A single tryptophan stands out among the leucines and charged residues of the largely helical binding site on UPF0122 protein DHG49_02870, from Eubacteriales. Its partner here is an 84-residue minibinder.

Target: MDAKIDAMEITRLKDVYGALLTDRQAEMLSLFYDFDNSLSEIAEQYGVSRQAVRDVIERAKVQLAELEVKLGFAKKIAETLEICKRLRTSYRERDDAAALAETLEAVWEKKNGIVFGTQ

Starting binder: MSLDEKIEAYLDAFEDGDEDGALRAYASAFGYDVSDPDLSEEDRKILRVMKRAMERAARLAARELGFSVREFLRIIVKADARAN

Here is the predicted structure of the unmutated complex.
């Protein structure tokens, strides 16, 4: 995978799911992907090895991917935005709010695998 | 309360900036009581993530198309709540 594309995807997932990571995970991801700090710079800041930083970052990336597989919210947000952009550029006359509503409903009616509580 | 009434309560709290009330009303629309001791803290965090994801999508839609955030948020929340 292109490292630039990987960074963009991780930033998207972190923006949606970051509150579900530990503070350490979220901060190290931000330093690495948002602020372009090297593993060595992060390791120095935290007083740990480069490998420890790498391990935290890789575990956080796996957790973000697993959350997106389960919940799909980053995809739904992206699809919502793409639908709106397409409609803005395709319609000169905004004459069918019902069609817009139906399209957005279809994106958000997709069932996810989450179940709250015991079971 | 009907689902429609629960969603309107959420939208009112959202517009008032009442974050705790908004989360409580949002969760109720999905059949959950945030004060229920059987609801885990992780489940509460997931509900907050769900709520914020839908709010972000509604803001993006409103920005692109010029309709109100409230209108898009109603569409999005109702659709997802009915799917469950």

All structures and binding changes below are computed by a predictive model, not measured. The binder's third and fourth helices make most of the initial contacts, with several residues resting against that tryptophan, the target's W108. Mutations always refer to the binder, and each variant is built from and compared with the working design, the best one so far.

## Positions 60 and 65

Is L60R with L65Y a neutral change for binding? No, it is predicted to be beneficial. Both sit in helix 3. L60 only grazes the target's I77 and L81, whereas arginine settles against L81. Y65 keeps the leucine's contacts with target C84 and R88, exchanges L100 for K85, and adds a hydrogen bond from its backbone to R88. Both new side chains pair a greasy stretch with a polar tip, which may suit this mixed surface. Both enter the working design.

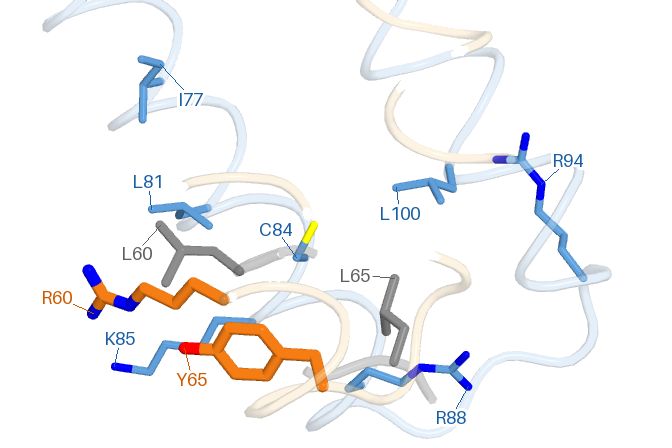
L65Y and L60R beside target L81, C84, K85 and R88, with old side chains gray, new ones orange and target residues blue. Here and below, any dashes link polar atoms that lie close in one sampled model; only those that persist from model to model count as bonds in the text.

## Positions 45, 46 and 76

Would a variant with K45F, I46E and I76F lose its grip? Yes, its predicted grip loosens sharply, and the model cannot place it reliably. In helix 3, K45 and I46 lie against the target's L20, with I46 also touching F116. In helix 4, I76 meets target L104 and W108. Glutamate may be unwelcome on a hydrophobic patch, or either new ring may crowd its neighbours.

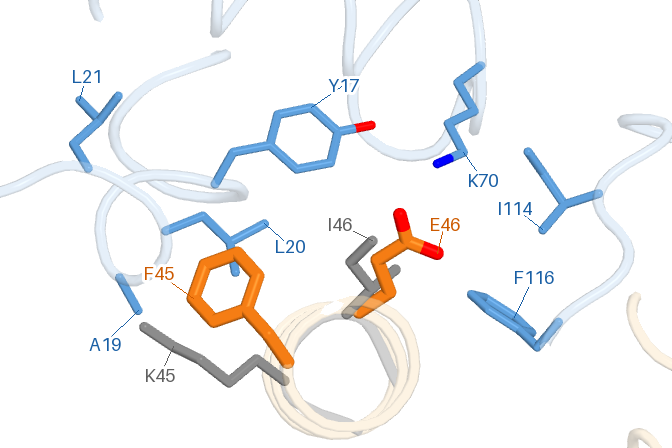
I46E and K45F near target L20 and F116, laid onto the earlier design's pose.

## Positions 38, 72 and 79

How do D38A, F72A and A79L look for binding? Very poor in the prediction, with no dependable binding mode. Loop residue D38 only brushes the target's G117. In helix 4, F72 covers target T80, C84 and L104, so alanine probably leaves a hollow. A79 sits against target E105 and W108, where leucine may not fit.

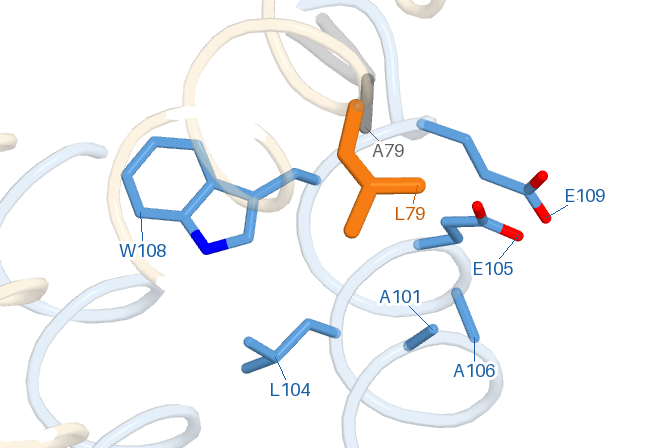
A79L near target E105 and W108, laid onto the earlier design's pose.

## Positions 65 and 80

What do Y65L and D80M do to binding? They greatly impair predicted binding and leave the complex uncertain. Y65L removes the ring lying along the target's C84, K85 and R88. D80M, in helix 4, removes the charge that pairs with target K76, beside W108. The starting binder manages with L65, so that reversal alone seems an incomplete explanation.

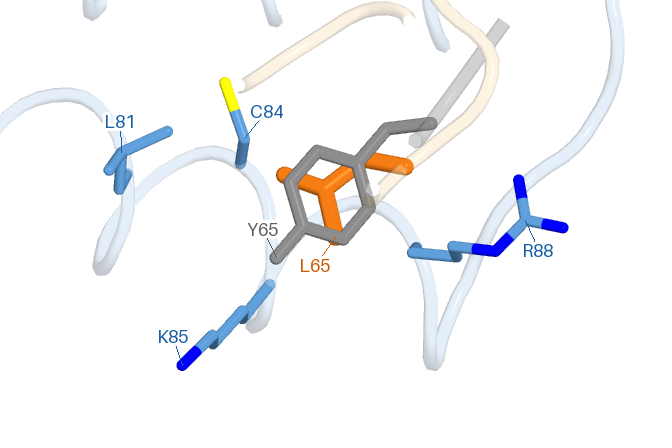
Y65L beside target C84, K85 and R88.

## Positions 39 and 84

Are L39E and N84D likely to hurt the interaction? Yes, the model expects serious harm and finds no convincing placement. Loop residue L39 touches the target's F116, a poor partner for glutamate. The binder's last residue, N84, touches target K111 and hydrogen-bonds to the backbone of N112. Aspartate cannot donate a hydrogen bond as an amide can, which may matter.

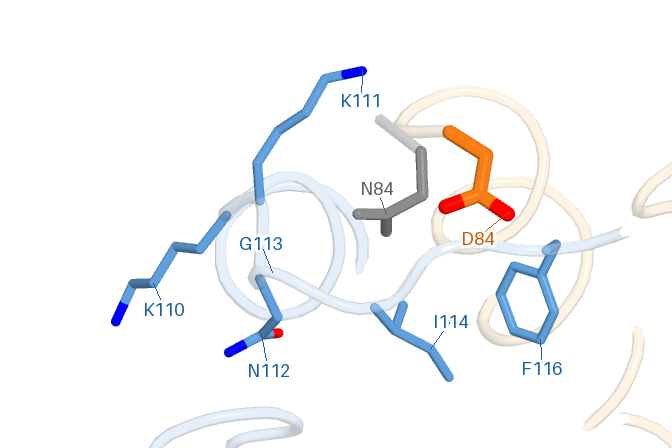
N84D near target K111 and N112.

## Positions 47 and 67

Is L47A with F67H neutral for binding? No, it is predicted to be highly detrimental, with the binder's position unresolved. L47, in helix 3, leans on the target's F116. F67, in the loop between helices 3 and 4, nestles among target C84, L87, R88 and L100. Both replacements are smaller and less hydrophobic, so both plausibly bury less surface.

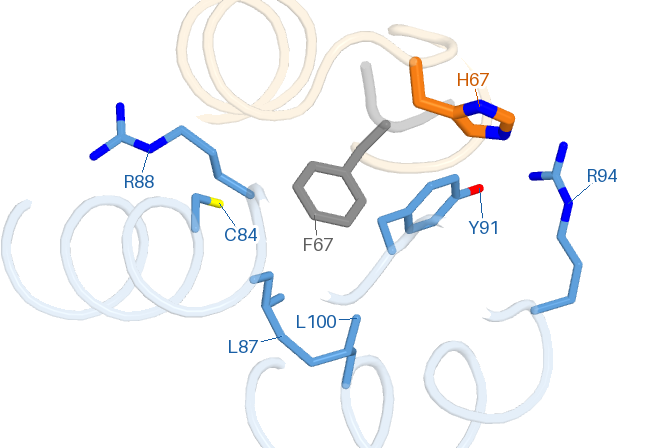
F67H among target C84, L87, R88 and L100.

## Positions 32, 67 and 84

Would Y32W, F67D and N84E cost the binder its grip? Yes, the computed grip is far looser, and no trustworthy arrangement emerges. Loop residue Y32 touches the target's F116 and hydrogen-bonds to its backbone, but tryptophan lacks its hydroxyl. N84E again makes the terminal residue acidic. F67D puts a charge beside target L87 and L100, which is probably costly despite the nearby R88.

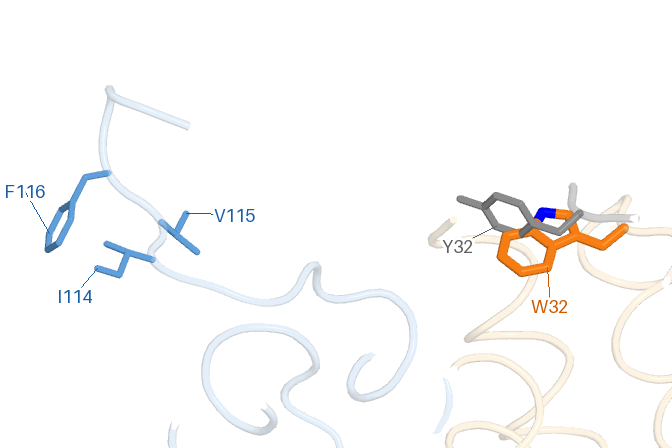
Y32W beside target I114, V115 and F116.

## Positions 32, 47 and 61

How does binding look with Y32F, L47M and A61F? Much weaker in the model, which cannot settle on a complex. The first two are mild substitutions beside the target's F116, although Y32F deletes a hydroxyl. A61, in helix 3, lies just within reach of target L81 and C84. Phenylalanine there might wedge the helices apart.

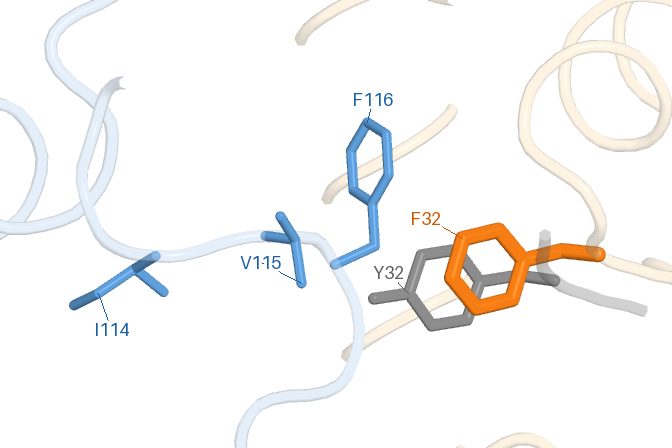
Y32F beside target I114, V115 and F116.

## Positions 76 and 84

What effect do I76L and N84D have? They severely impair predicted binding, leaving no credible fit. Leucine matches isoleucine in size but branches differently, which could disturb the contact with target L104 and W108. N84D also appears in an earlier losing variant, so either mutation may be responsible.

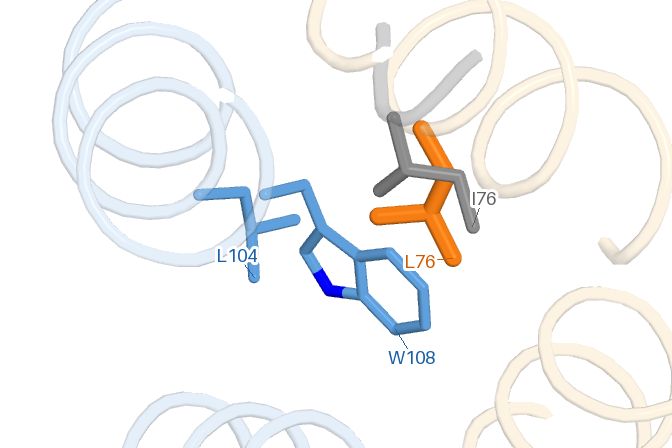
I76L against target L104 and W108.

## Positions 67, 75 and 84

Could F67Y, I75L and N84D hurt the interaction? Yes, predicted binding falls, less steeply than in the previous variant, and the placement is again doubtful. F67Y adds a hydroxyl to the ring beside target L87 and L100. I75L reshapes a helix 4 contact with target A101 and L104. With N84D present too, the cause stays open.

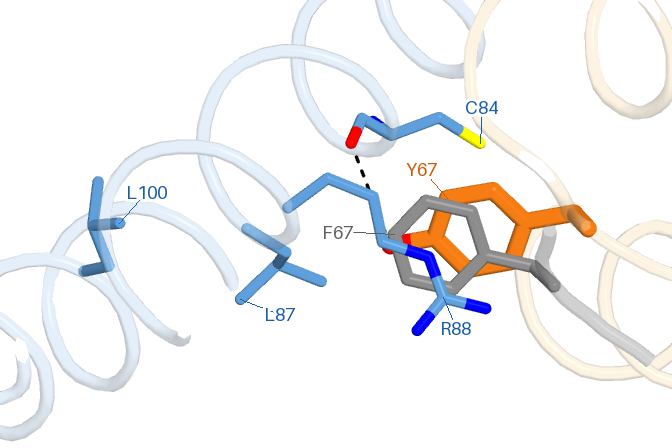
F67Y among target C84, L87, R88 and L100.

## Positions 50 and 54

Is M50R with M54H a neutral change? No, predicted binding benefits. Both lie in helix 3. Arginine keeps M50's contact with the target's F73 but releases F116, while histidine keeps M54's contact with W108 and releases F73. Both side chains can stack on aromatic rings, which may help.

Elsewhere, binder V49 and A53 now reach F73, and R52 hydrogen-bonds to the backbone of target D15. Binder Y32 and L39 let go of F116, suggesting that these contacts are dispensable. Both mutations join the working design.

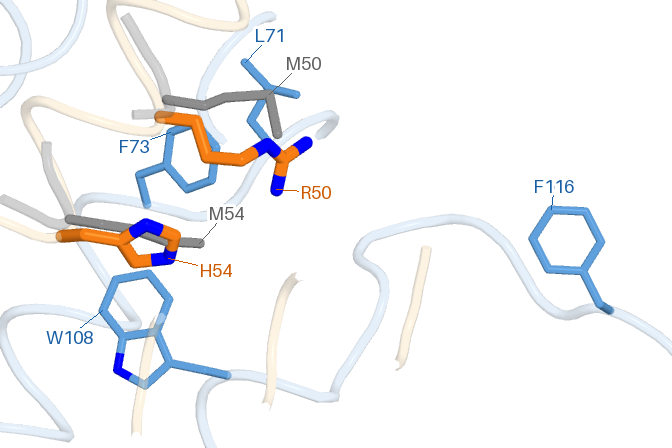
M50R and M54H near target F73, W108 and F116.

## Positions 52, 57 and 75

If R52I, A57E and I75L were introduced, would the binder lose grip? Yes, its modelled grip slackens greatly, and its position becomes unclear. In helix 3, R52I removes the polar side chain at the target's D15, while A57E pushes a charge toward the hydrophobic target residue I77. Either could be damaging, as could reshaping I75 against target A101 and L104.

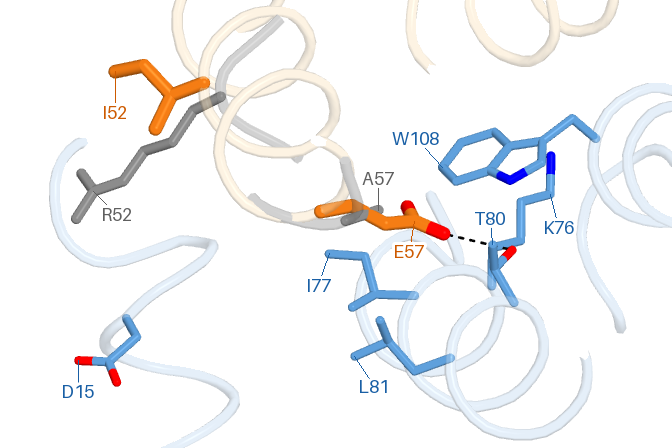
A57E and R52I near target D15, I77 and T80.

## Positions 42, 57 and 72

How do E42Y, A57V and F72I look? Promising: predicted binding improves. In helix 3, E42 hardly reaches the target's K70, whereas tyrosine hydrogen-bonds to it. Valine extends A57's contact with target I77 to T80 and L81. In helix 4, I72 keeps target L104, gives up T80 and C84, and gains L100.

Valine thus takes over T80 as the ring at 72 withdraws, so the two may complement each other. Binder A79 also gains contact with target W108. The working design takes all three.

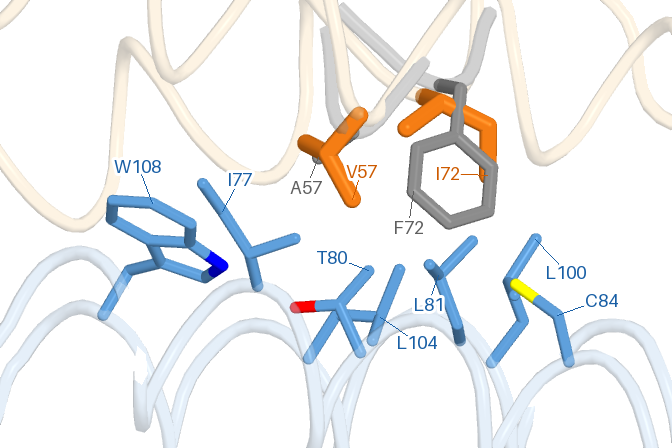
F72I and A57V among target I77, T80, L81, L100 and L104.

## Positions 56, 57 and 65

What do R56W, V57A and Y65L do to binding? They strongly impair it in the prediction. In helix 3, W56 touches the target's D15, V16 and I77 but forfeits arginine's salt bridge to D15. A57 retains target T80 and meets W108, yet loses I77 and L81. L65 reaches target L87 and L100 but loses K85 and the hydrogen bond to R88.

Binder F67 also slips off target C84 and L87, and Y42 loses its bond to K70. New contacts, including a salt bridge from binder E64 to target R88, apparently fail to compensate.

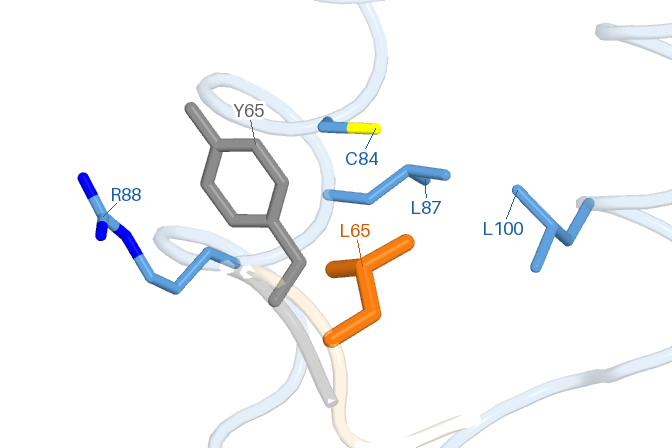
Y65L near target C84, L87, R88 and L100, with the old binder laid onto the new pose.

## Positions 65, 67 and 79

Are Y65R, F67M and A79H likely to hurt the interaction? Yes, the model predicts a large loss and offers no reliable complex. R65 would bring positive charge toward the target's K85 and R88, M67 removes the ring beside L87 and L100, and H79 adds bulk against E105 and W108. Any of these could contribute.

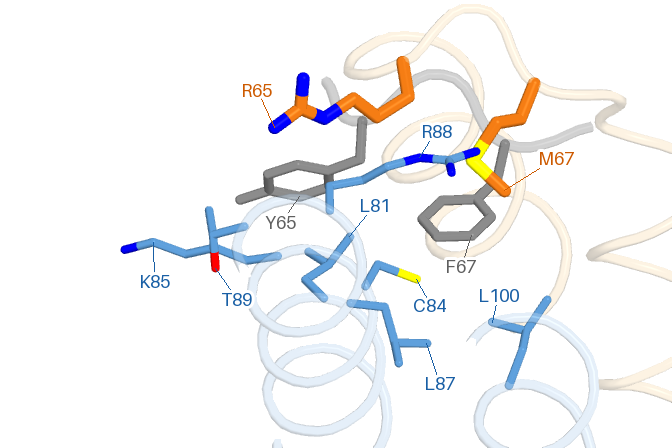
Y65R and F67M near target K85, L87, R88 and L100, laid onto the earlier design's pose.

## Positions 57 and 72

Is V57A with I72L neutral for binding? No, it is predicted to be detrimental. A57 holds the target's I77 and T80 but loses L81, while L72 holds L100 but loses L104. Binder Y42, I76 and D80 also shed contacts with target K70, L104 and W108, respectively. Valine and isoleucine, both branched near the backbone, seem to fill this surface better as a pair.

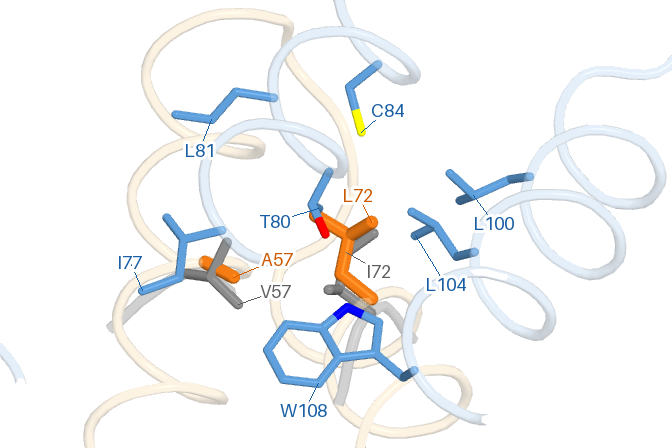
V57A and I72L near target I77, T80, L81, L100 and L104.

## Positions 34, 56 and 83

Would V34P, R56S and A83M loosen the grip? No, the predicted grip stays about the same. Loop position 34 makes no lasting target contact with either residue. Serine abandons the salt bridge to target D15, and binder Y42 loses its bond to K70. In helix 4, M83 adds target K111 to the existing E109 contact. Either these changes offset each other or they matter little. The working design is unchanged.

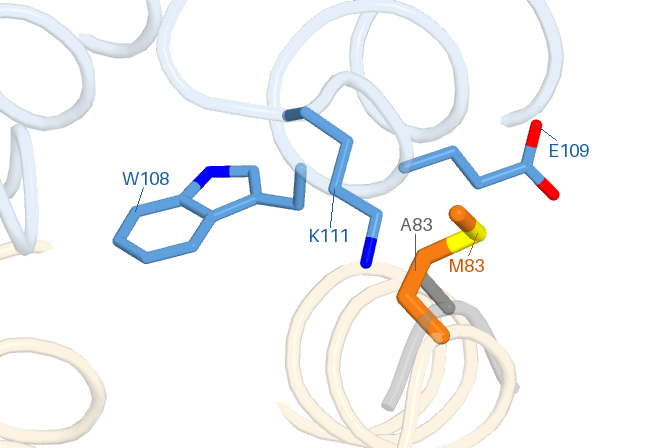
A83M near target W108, E109 and K111.

## What the target wants

The best design carries E42Y, M50R, M54H, A57V, L60R, L65Y and F72I. It has a confidently modelled interface and is predicted to bind far better than the starting binder.

Final binder: MSLDEKIEAYLDAFEDGDEDGALRAYASAFGYDVSDPDLSEYDRKILRVRKRAHERVARRAAREYGFSVREILRIIVKADARAN

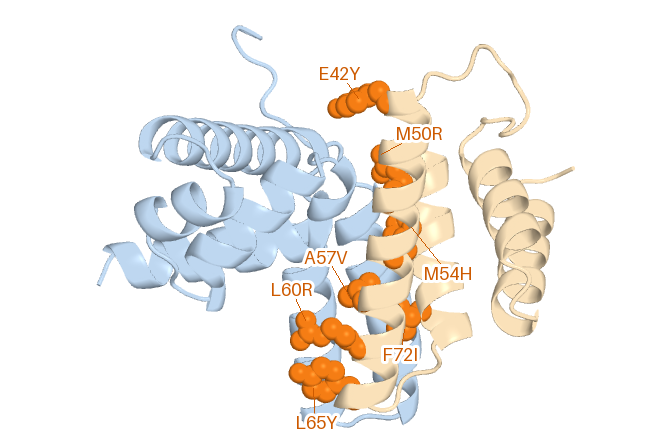
The final complex, with the target pale blue, the binder pale orange and side chains that differ from the start as orange spheres.

Since the mutations come in groups, single-position preferences are inferences. The predictions favor a close-fitting hydrophobic centre: binder V57 against target I77, T80 and L81, F67 beside L87 and L100, and isoleucines at 72, 75 and 76 around L104. Binder I46 and V49 extend this surface to target L20. Around the target's W108, they favor binder H54, I76 and a small residue at 79.

At the margins, they favor long or aromatic side chains with polar groups: binder Y42 at target K70, R50 at F73, R60 at L81, and Y65 along C84, K85 and R88. The salt bridge from binder R56 to target D15 appears negotiable.

The predictions disfavor variants that put acids at binder positions 46, 57, 67 or 84, replace F67, shrink 72 to alanine, or enlarge 61 or 79. Even swaps of isoleucine for leucine in helix 4 appear only in variants with weaker predicted binding, so shape may matter here as much as hydrophobicity.